Researcher: The target is a DUF6514 family protein from Cellulosilyticum: MTIEKVLVGKNDLPLGTVNYYMIKKLGYYGEDFYGVEVAESSSDQMTSHIEYFSENAAEANELVTALYKNSVSGVHLQEVIDELIH

The starting binder is an antibody Fv, numbered sequentially along each chain: VH: EVKLLESGPGLVAPSESLSITCTISGFSLTANSVSWIRQPPGKGLEWLGVIFLVGNTKFNSLFKSRLSITRDNSKSQVFLEMDSLQTDDTAMYYCAKEDEDSLPLYWGQGTSVTVSS VL: EIVMTQSPKFMSTSIGDRVNITCKATQNVDDYVTWYQQKPGQSPQALIFLASNRHTGVPARFTGSGSGTDFTLTINNVKSEDLADYFCLQHKTLPLTFGSGTKLEIK

Structure prediction before any mutation:
């Protein structure tokens, strides 16, 4: 499957950065699945949290933008997405 | 360890609705698809539909007007609803986790549903 | 909808025999065929995926072959634990469709 990835926003902090990407993958039957990657990096660590949640690019962009603007951490990503989409 | 467990009503009267709950563990519903398959007594397997990782669904056209598949990610549950049951809907009903090739790979033990007056 | 025509419907065999079970698809499915084993009282379990690849833990006496429309599951040196129903599945296109099944009995 091909993954597409577009930076939506970035929070630069004294000890590291948090990048918010809108991502896309193809489903087995050619579906477009959109999601978010929250990539948290520091001087000696890099973590990534990925959740796919929509077939709609505009809906995904709005949600990823909201995650970025509210500085949602990767460890809370699934819970926050479930609440926002639900 | 991947597990799925179906829970259903056992006996349903004709023309009534069926509701089956699939409770899963060992995988995430937001990262994996779940299919529903049934097996009438002494017969082969019939694919009913799938819910994909983003929550969209596809149904077998033979059942499409009667089926609904939904989920509750926080409870790790997938729900099958089927309307207007008739006696030929009597079957063992399974939920299954699909792999990346849309192959039903890990199956529940199934729940028996009998449609009878 | 792609119909999977499976044969035979029933087979009675002896320990040590070789068994062939076939599935024919009404359209090209490339190699997107899986063979399942369903032992009495159990749910189906995958044996062979992508026409010829054994699933983890499946004995080498189970082999799959074919591509396109014609597929064969071969069981060499049949053992008593092979008593089961066997089903093919195509998963190239929705809806997923299964063969009607083969009941294998051991004499």
């Amino acid at each position: 499957m091909t993954i597409e990835k577009v930076l939506v926003g970035k929070n630069d902090l004294p000890l590291g950065t948090v990048n918010y990407y809108m991502i896309k993958k193809l489903g087995y039957y050619g579906e477009d699945f959109y999601g978010v990657e929250v990539a948290e990096s520091s001087s000696d660590q890099m973590t990534s949290h990925i959740e796919y949640f929509s077939e709609n690019a505009a809906e995904a962009n709005e949600l990823v933008t909201a995650l970025y603007k509210n500085s949602v951490s990767g460890v809370h990503l699934q819970e926050v997405i479930d609440e926002l989409i639900h | 360890e991947v597990k799925l467990l179906e829970s259903g009503p056992g006996l349903v009267a004709p023309s009534e609705s069926l509701s089956i709950t699939c409770t899963i563990s060992g995988f995430s519903l937001t990262a994996n698809s779940v299919s529903w398959i049934r097996q009438p007594p002494g017969k082969g397997l019939e694919w009913l539909g799938v819910i994909f990782l983003v929550g969209n669904t596809k149904f077998n056209s033979l059942f499409k007007s009667r089926l609904s598949i939904t989920r509750d990610n926080s409870k790790s549950q997938v729900f099958l609803e089927m309307d207007s049951l008739q006696t030929d809907d009597t079957a063992m009903y399974y939920c299954a986790k699909e792999d990346e090739d849309s192959l039903p790979l890990y199956w529940g033990q199934g729940t028996s549903v009998t449609v009878s007056s | 909808e792609i119909v999977m025509t499976q044969s035979p419907k029933f087979m009675s065999t002896s320990i040590g025999d070789r068994v062939n079970i076939t599935c024919k698809a009404t359209q090209n499915v490339d190699d997107y065929v899986t063979w399942y084993q369903q032992k009495p009282g159990q749910s189906p379990q995958a044996l062979i995926f992508l026409a010829s690849n054994r699933h983890t833990g499946v004995p080498a006496r189970f082999t799959g072959s074919g591509s396109g429309t014609d597929f064969t599951l071969t069981i060499n040196n049949v053992k008593s634990e092979d008593l089961a129903d066997y089903f093919c599945l195509q998963h190239k296109t929705l809806p997923l469709t299964f063969g009607s099944g083969t009941k294998l009995e051991i004499k």

What is the site like?

Modeller: Target strands supply aromatic F33, Y52 and F53 alongside K25, E31, E51 and S54. Loops add Y28, Y29 and E55, and helical residues include Q78 and D82. Every structure and outcome here comes from computation, not laboratory measurement.

Researcher: Heavy-chain T30 hydrogen-bonds to target E51, and light-chain L94 rests against target Y29. Suppose T30→E and L94→F are introduced. What happens to binding?

Modeller: It would probably weaken greatly, and no reliable pose emerges. Glutamate may repel target E51, or phenylalanine may crowd Y29, but this trial cannot separate them.

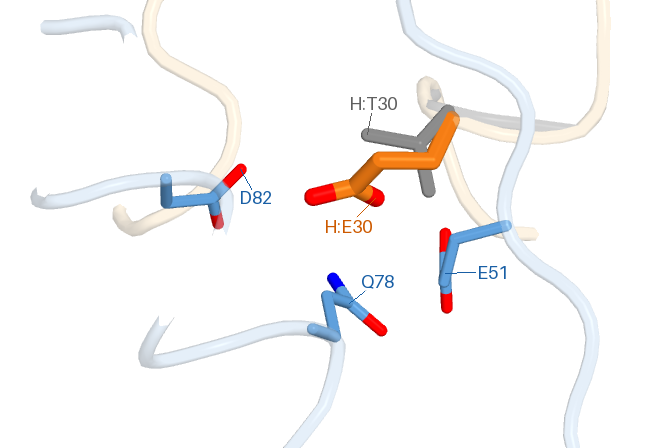
Heavy-chain T30→E is overlaid on the earlier pose near target E51, Q78 and D82, with the old side chain gray, the new orange and target residues blue. Each close-up shows one of several predicted models, with close polar atoms joined by dashes; only those that persist from model to model count as bonds in the text.

Researcher: Heavy-chain L53 contacts target K25, F33 and Y52, while light-chain H91 hydrogen-bonds to target Y28. Imagine L53→E with H91→S. How does affinity compare?

Modeller: Predicted affinity is lower, and the placement is uncertain. Putting charge against aromatic rings could be costly, as could shortening a hydrogen-bonding side chain.

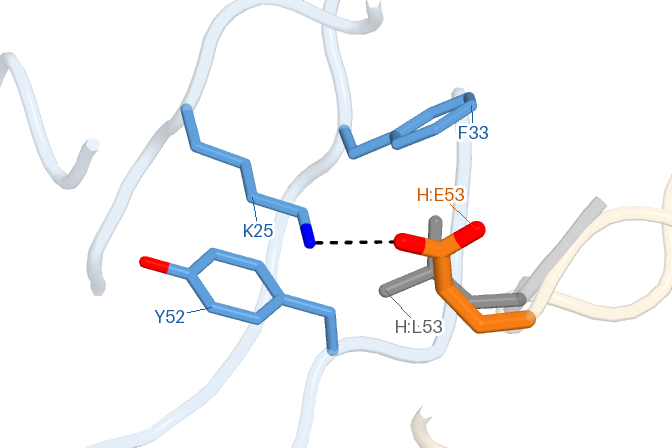
Heavy-chain L53→E appears with target K25, F33 and Y52.

Researcher: Heavy-chain D101 lies against target Y28. Does D101→L bind more tightly or more loosely?

Modeller: More loosely, the prediction says. Without a dependable pose, contacts cannot explain why, but a nearby ring evidently does not guarantee that leucine helps.

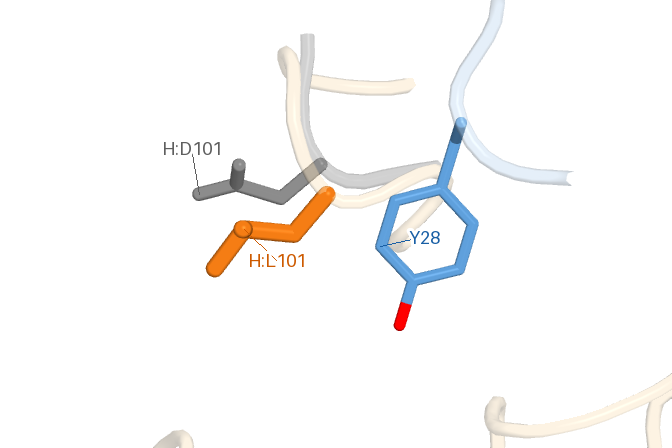
Heavy-chain D101→L appears with target Y28.

Researcher: Back at light-chain L94, against target Y29, does L94→D make a weaker or stronger partner?

Modeller: Much weaker, as modelled, with no settled pose. Aspartate probably gives the tyrosine ring too little nonpolar surface and resists losing its surrounding water.

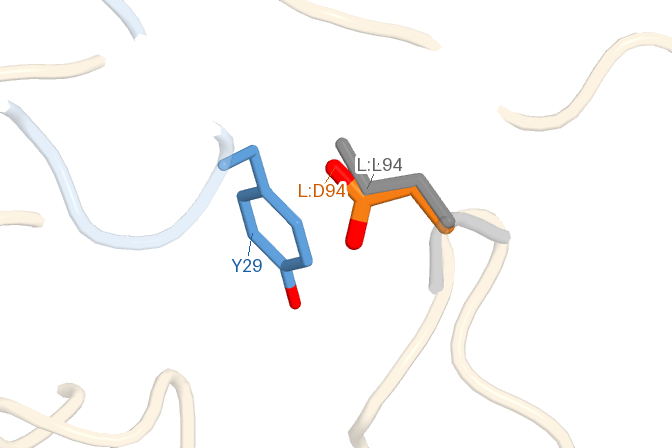
Light-chain L94→D is overlaid on the earlier pose beside target Y29.

Researcher: Heavy-chain V54, in CDR-H2, nestles among target F33, Y52, F53 and S54. What do you anticipate from V54→S?

Modeller: A steep decline in predicted binding. The complex is unresolved, but serine is plausibly too small and polar for this aromatic patch.

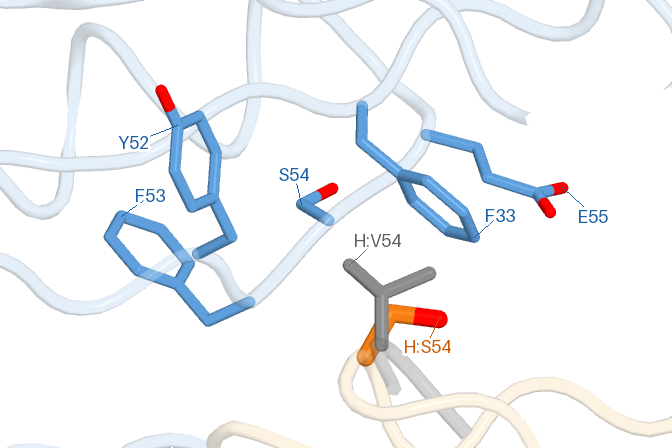
Heavy-chain V54→S appears with target F33, Y52, F53, S54 and E55.

Researcher: Heavy-chain E100 only grazes target M1 and Y28. Predict the consequence of E100→F for engagement.

Modeller: Expected engagement is far weaker, with no trustworthy pose. Those faint contacts do not explain it; CDR-H3 may need the charge or lack room for a ring.

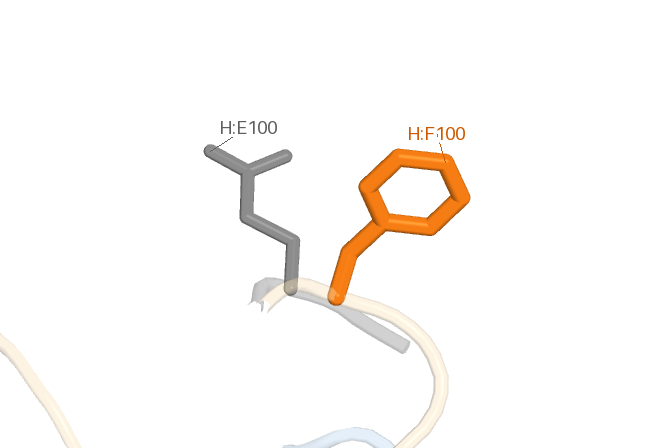
Heavy-chain E100→F is overlaid on the earlier pose.

Researcher: Heavy-chain V54 sits on the aromatic patch, whereas heavy-chain K58 has no consistent target contact. Suppose V54→T and K58→R come together. What happens?

Modeller: Binding is predicted to weaken sharply. No clear pose results, and either change could be responsible.

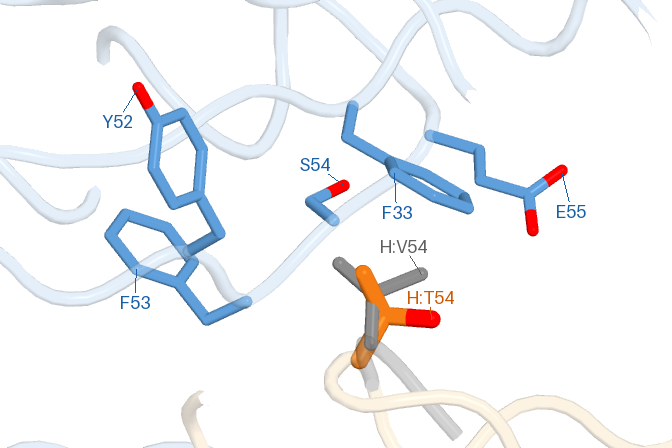
Heavy-chain V54→T appears with target F33, Y52, F53, S54 and E55.

Researcher: Imagine only heavy-chain V54→T at that patch. How does affinity compare with the working design, still the starting one?

Modeller: Computed affinity is far lower, again without a reliable pose, so this change suffices for the loss. Threonine nearly matches valine's shape but replaces a methyl with a hydroxyl. Together with serine, it suggests that polarity is the problem.

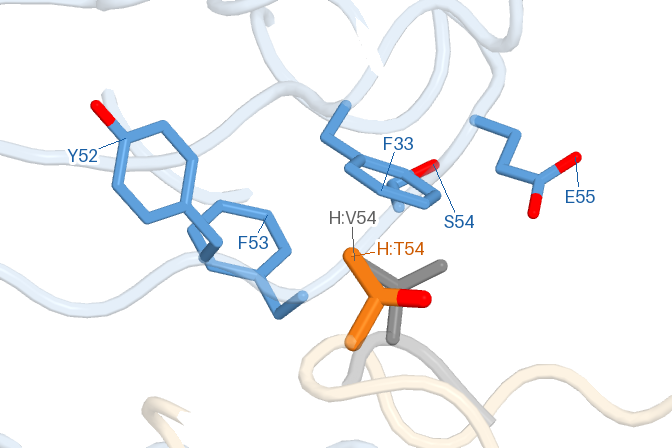
Heavy-chain V54→T alone appears with target F33, Y52, F53, S54 and E55.

Researcher: Heavy-chain N56 touches and hydrogen-bonds to target E55. Is N56→D tighter or looser?

Modeller: Much looser in the prediction, with uncertain placement. Aspartate removes a hydrogen-bond donor and probably repels the glutamate.

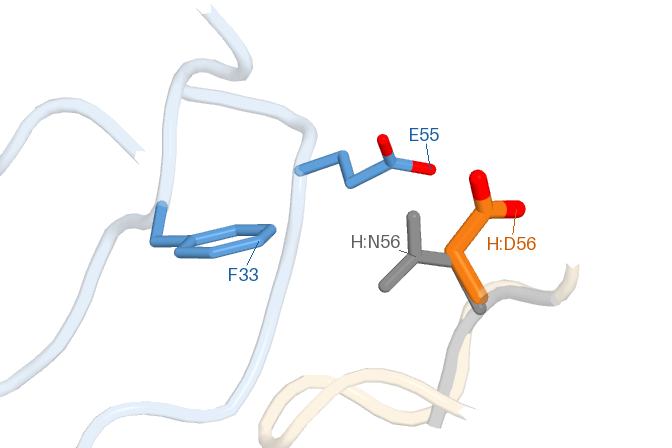
Heavy-chain N56→D is overlaid on the earlier pose near target F33 and E55.

Researcher: Heavy-chain S102 contacts target Y28 and Y29, and light-chain Y32 leans on target Y28. Is S102→T with Y32→G a weaker or stronger partner?

Modeller: Stronger, as predicted, and both enter the working design. Neither new residue holds a steady target contact. Instead, heavy-chain F52 gains target E31 and light-chain L96 gains target Y29. Heavy-chain L53 leaves target K25, while target Y28 loses heavy-chain D101 and its backbone hydrogen bond with light-chain H91. Removing the bulky tyrosine may let the interface resettle, though neither change can be credited alone.

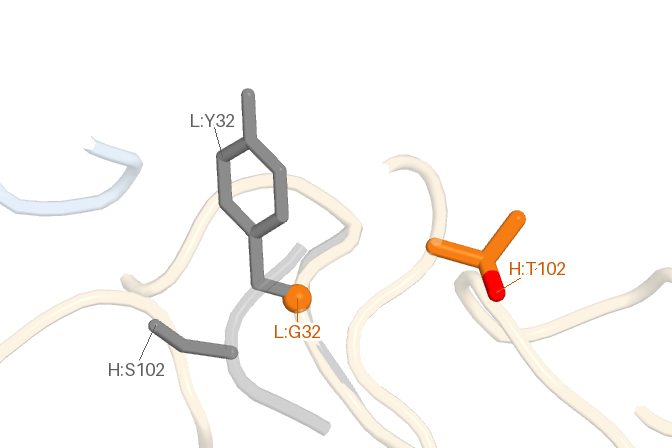
Heavy-chain S102→T and light-chain Y32→G appear with the earlier binder overlaid on the variant's pose.

Researcher: Heavy-chain T30 hydrogen-bonds to target E51, and light-chain L96 now meets target Y29. What do you anticipate from T30→I with L96→K?

Modeller: Essentially no change in predicted binding, so neither is kept. Isoleucine rests on target Q78, while lysine only brushes Y29. Heavy-chain D101 gains a salt bridge to target K25, and target Y29 gains a hydrogen bond with heavy-chain T102 and a backbone one with light-chain H91. Gains and losses may cancel.

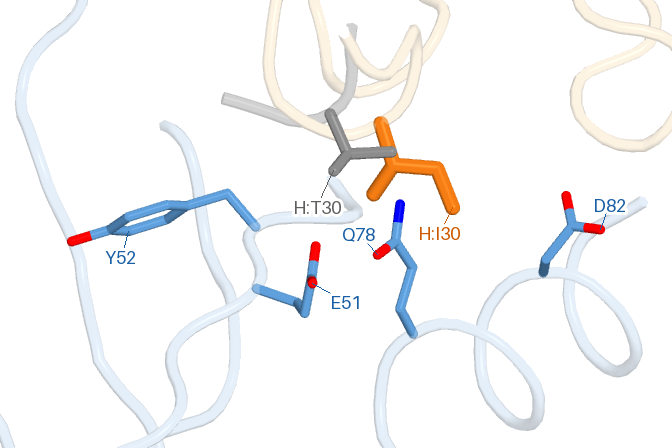
Heavy-chain T30→I appears with target E51, Y52, Q78 and D82.

Researcher: Heavy-chain K58 now skims target E31. Predict the consequence of K58→R alone.

Modeller: Stronger engagement is expected, and the change is kept. Arginine forms a salt bridge with target E55, though heavy-chain F52 loses target Y29. Its broad charged tip probably reaches the carboxylate better than lysine's. Its earlier pairing with V54→T, on the starting design, gives no sign of this benefit.

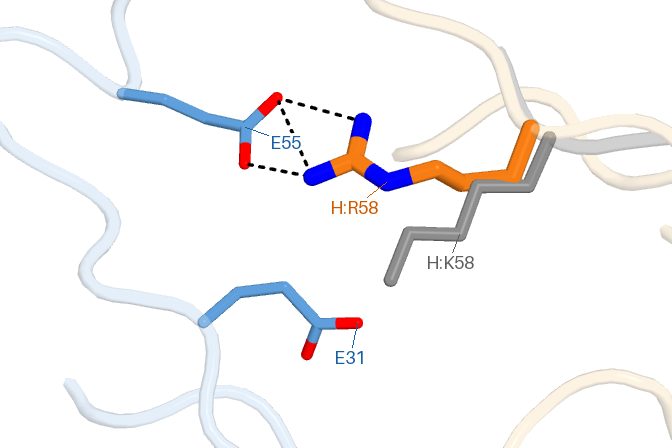
Heavy-chain K58→R appears with target E31 and E55.

Researcher: Heavy-chain L53 still lies against target F33 and Y52. Suppose L53→R is introduced. What happens?

Modeller: Modelled binding weakens greatly, leaving no convincing pose. These rings seem to prefer a nonpolar neighbour, which also fits the paired trial containing glutamate here.

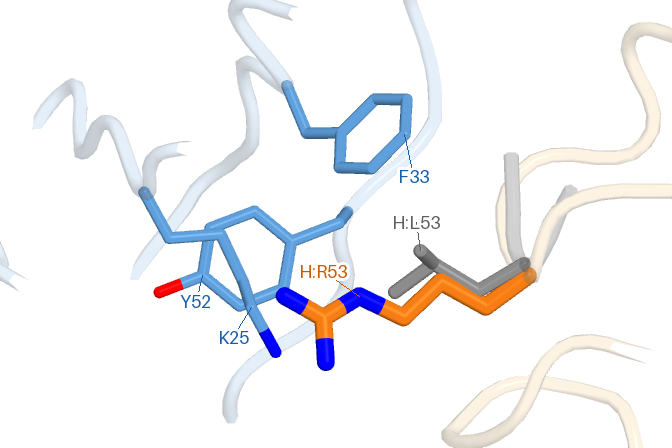
Heavy-chain L53→R is overlaid on the earlier pose near target K25, F33 and Y52.

Researcher: Heavy-chain N56 retains its hydrogen bond to target E55. Imagine N56→S. How does affinity compare?

Modeller: Predicted affinity is higher, so serine joins the working design. It touches and hydrogen-bonds to target E55 just as asparagine does, so contacts alone do not explain the gain. A smaller neutral donor may fit more easily, without aspartate's repulsion.

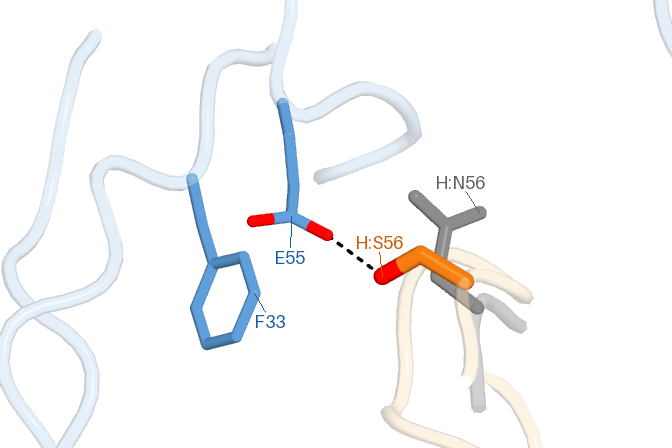
Heavy-chain N56→S appears with target F33 and E55.

Researcher: Light-chain G32 has no lasting target contact. Does G32→S bind more tightly or more loosely?

Modeller: Neither; it is predicted to bind about as well, and glycine stays. Serine finds no steady partner either. A salt bridge between heavy-chain E100 and target K25 disappears, apparently at little cost.

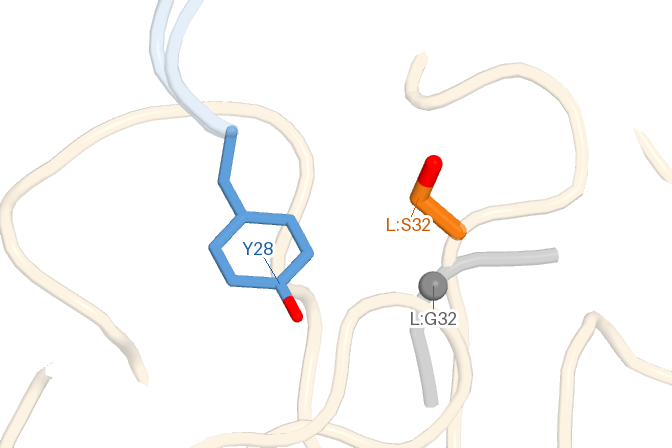
Light-chain G32→S appears with target Y28.

Researcher: Heavy-chain T30 now only brushes target E51, Q78 and D82. Is T30→N a weaker or stronger partner?

Modeller: Apparently neither, by prediction, so threonine stays. Asparagine lies against target Q78 and hydrogen-bonds to it and D82. Those bonds may merely replace bonds to water.

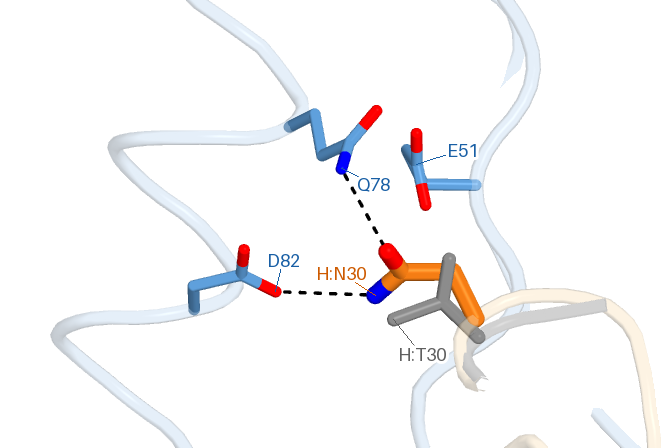
Heavy-chain T30→N appears with target E51, Q78 and D82.

Researcher: Which design is best overall?

Modeller: The one carrying heavy-chain N56→S, K58→R and S102→T with light-chain Y32→G. Its interface is confidently modelled, and its predicted binding is far better than at the start: VH: EVKLLESGPGLVAPSESLSITCTISGFSLTANSVSWIRQPPGKGLEWLGVIFLVGSTRFNSLFKSRLSITRDNSKSQVFLEMDSLQTDDTAMYYCAKEDEDTLPLYWGQGTSVTVSS VL: EIVMTQSPKFMSTSIGDRVNITCKATQNVDDGVTWYQQKPGQSPQALIFLASNRHTGVPARFTGSGSGTDFTLTINNVKSEDLADYFCLQHKTLPLTFGSGTKLEIK

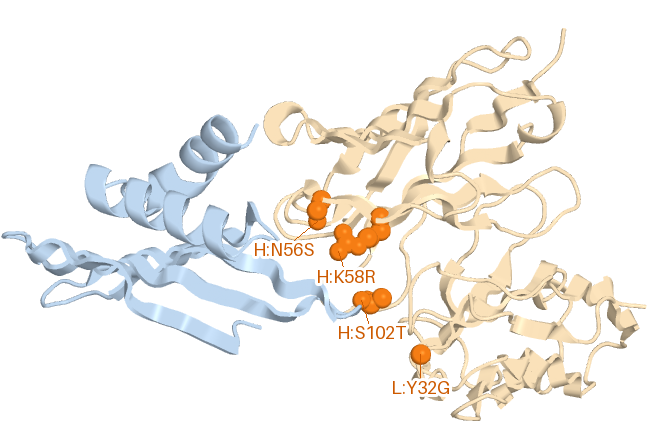
The final complex shows the target pale blue, the binder pale orange and side chains differing from the start as orange spheres.

Researcher: What does this target want from a binder?

Modeller: The predictions favor a nonpolar CDR-H2 core, with heavy-chain F52, L53 and V54 on target F33, and the valine also meeting Y52, F53 and S54. Target E55 suits a small neutral donor at heavy-chain 56 and arginine at 58. Light-chain leucines 94 and 96 cover target Y29, and heavy-chain E100 pairs with target K25, although that bridge seems dispensable. A small light-chain residue 32 is favored alongside heavy-chain T102.

They disfavor hydroxyls at heavy-chain 54, charge at 53, aspartate at 56, phenylalanine at 100 and leucine at 101, as well as aspartate at light-chain 94. Extra contacts around heavy-chain 30 bring no clear predicted gain.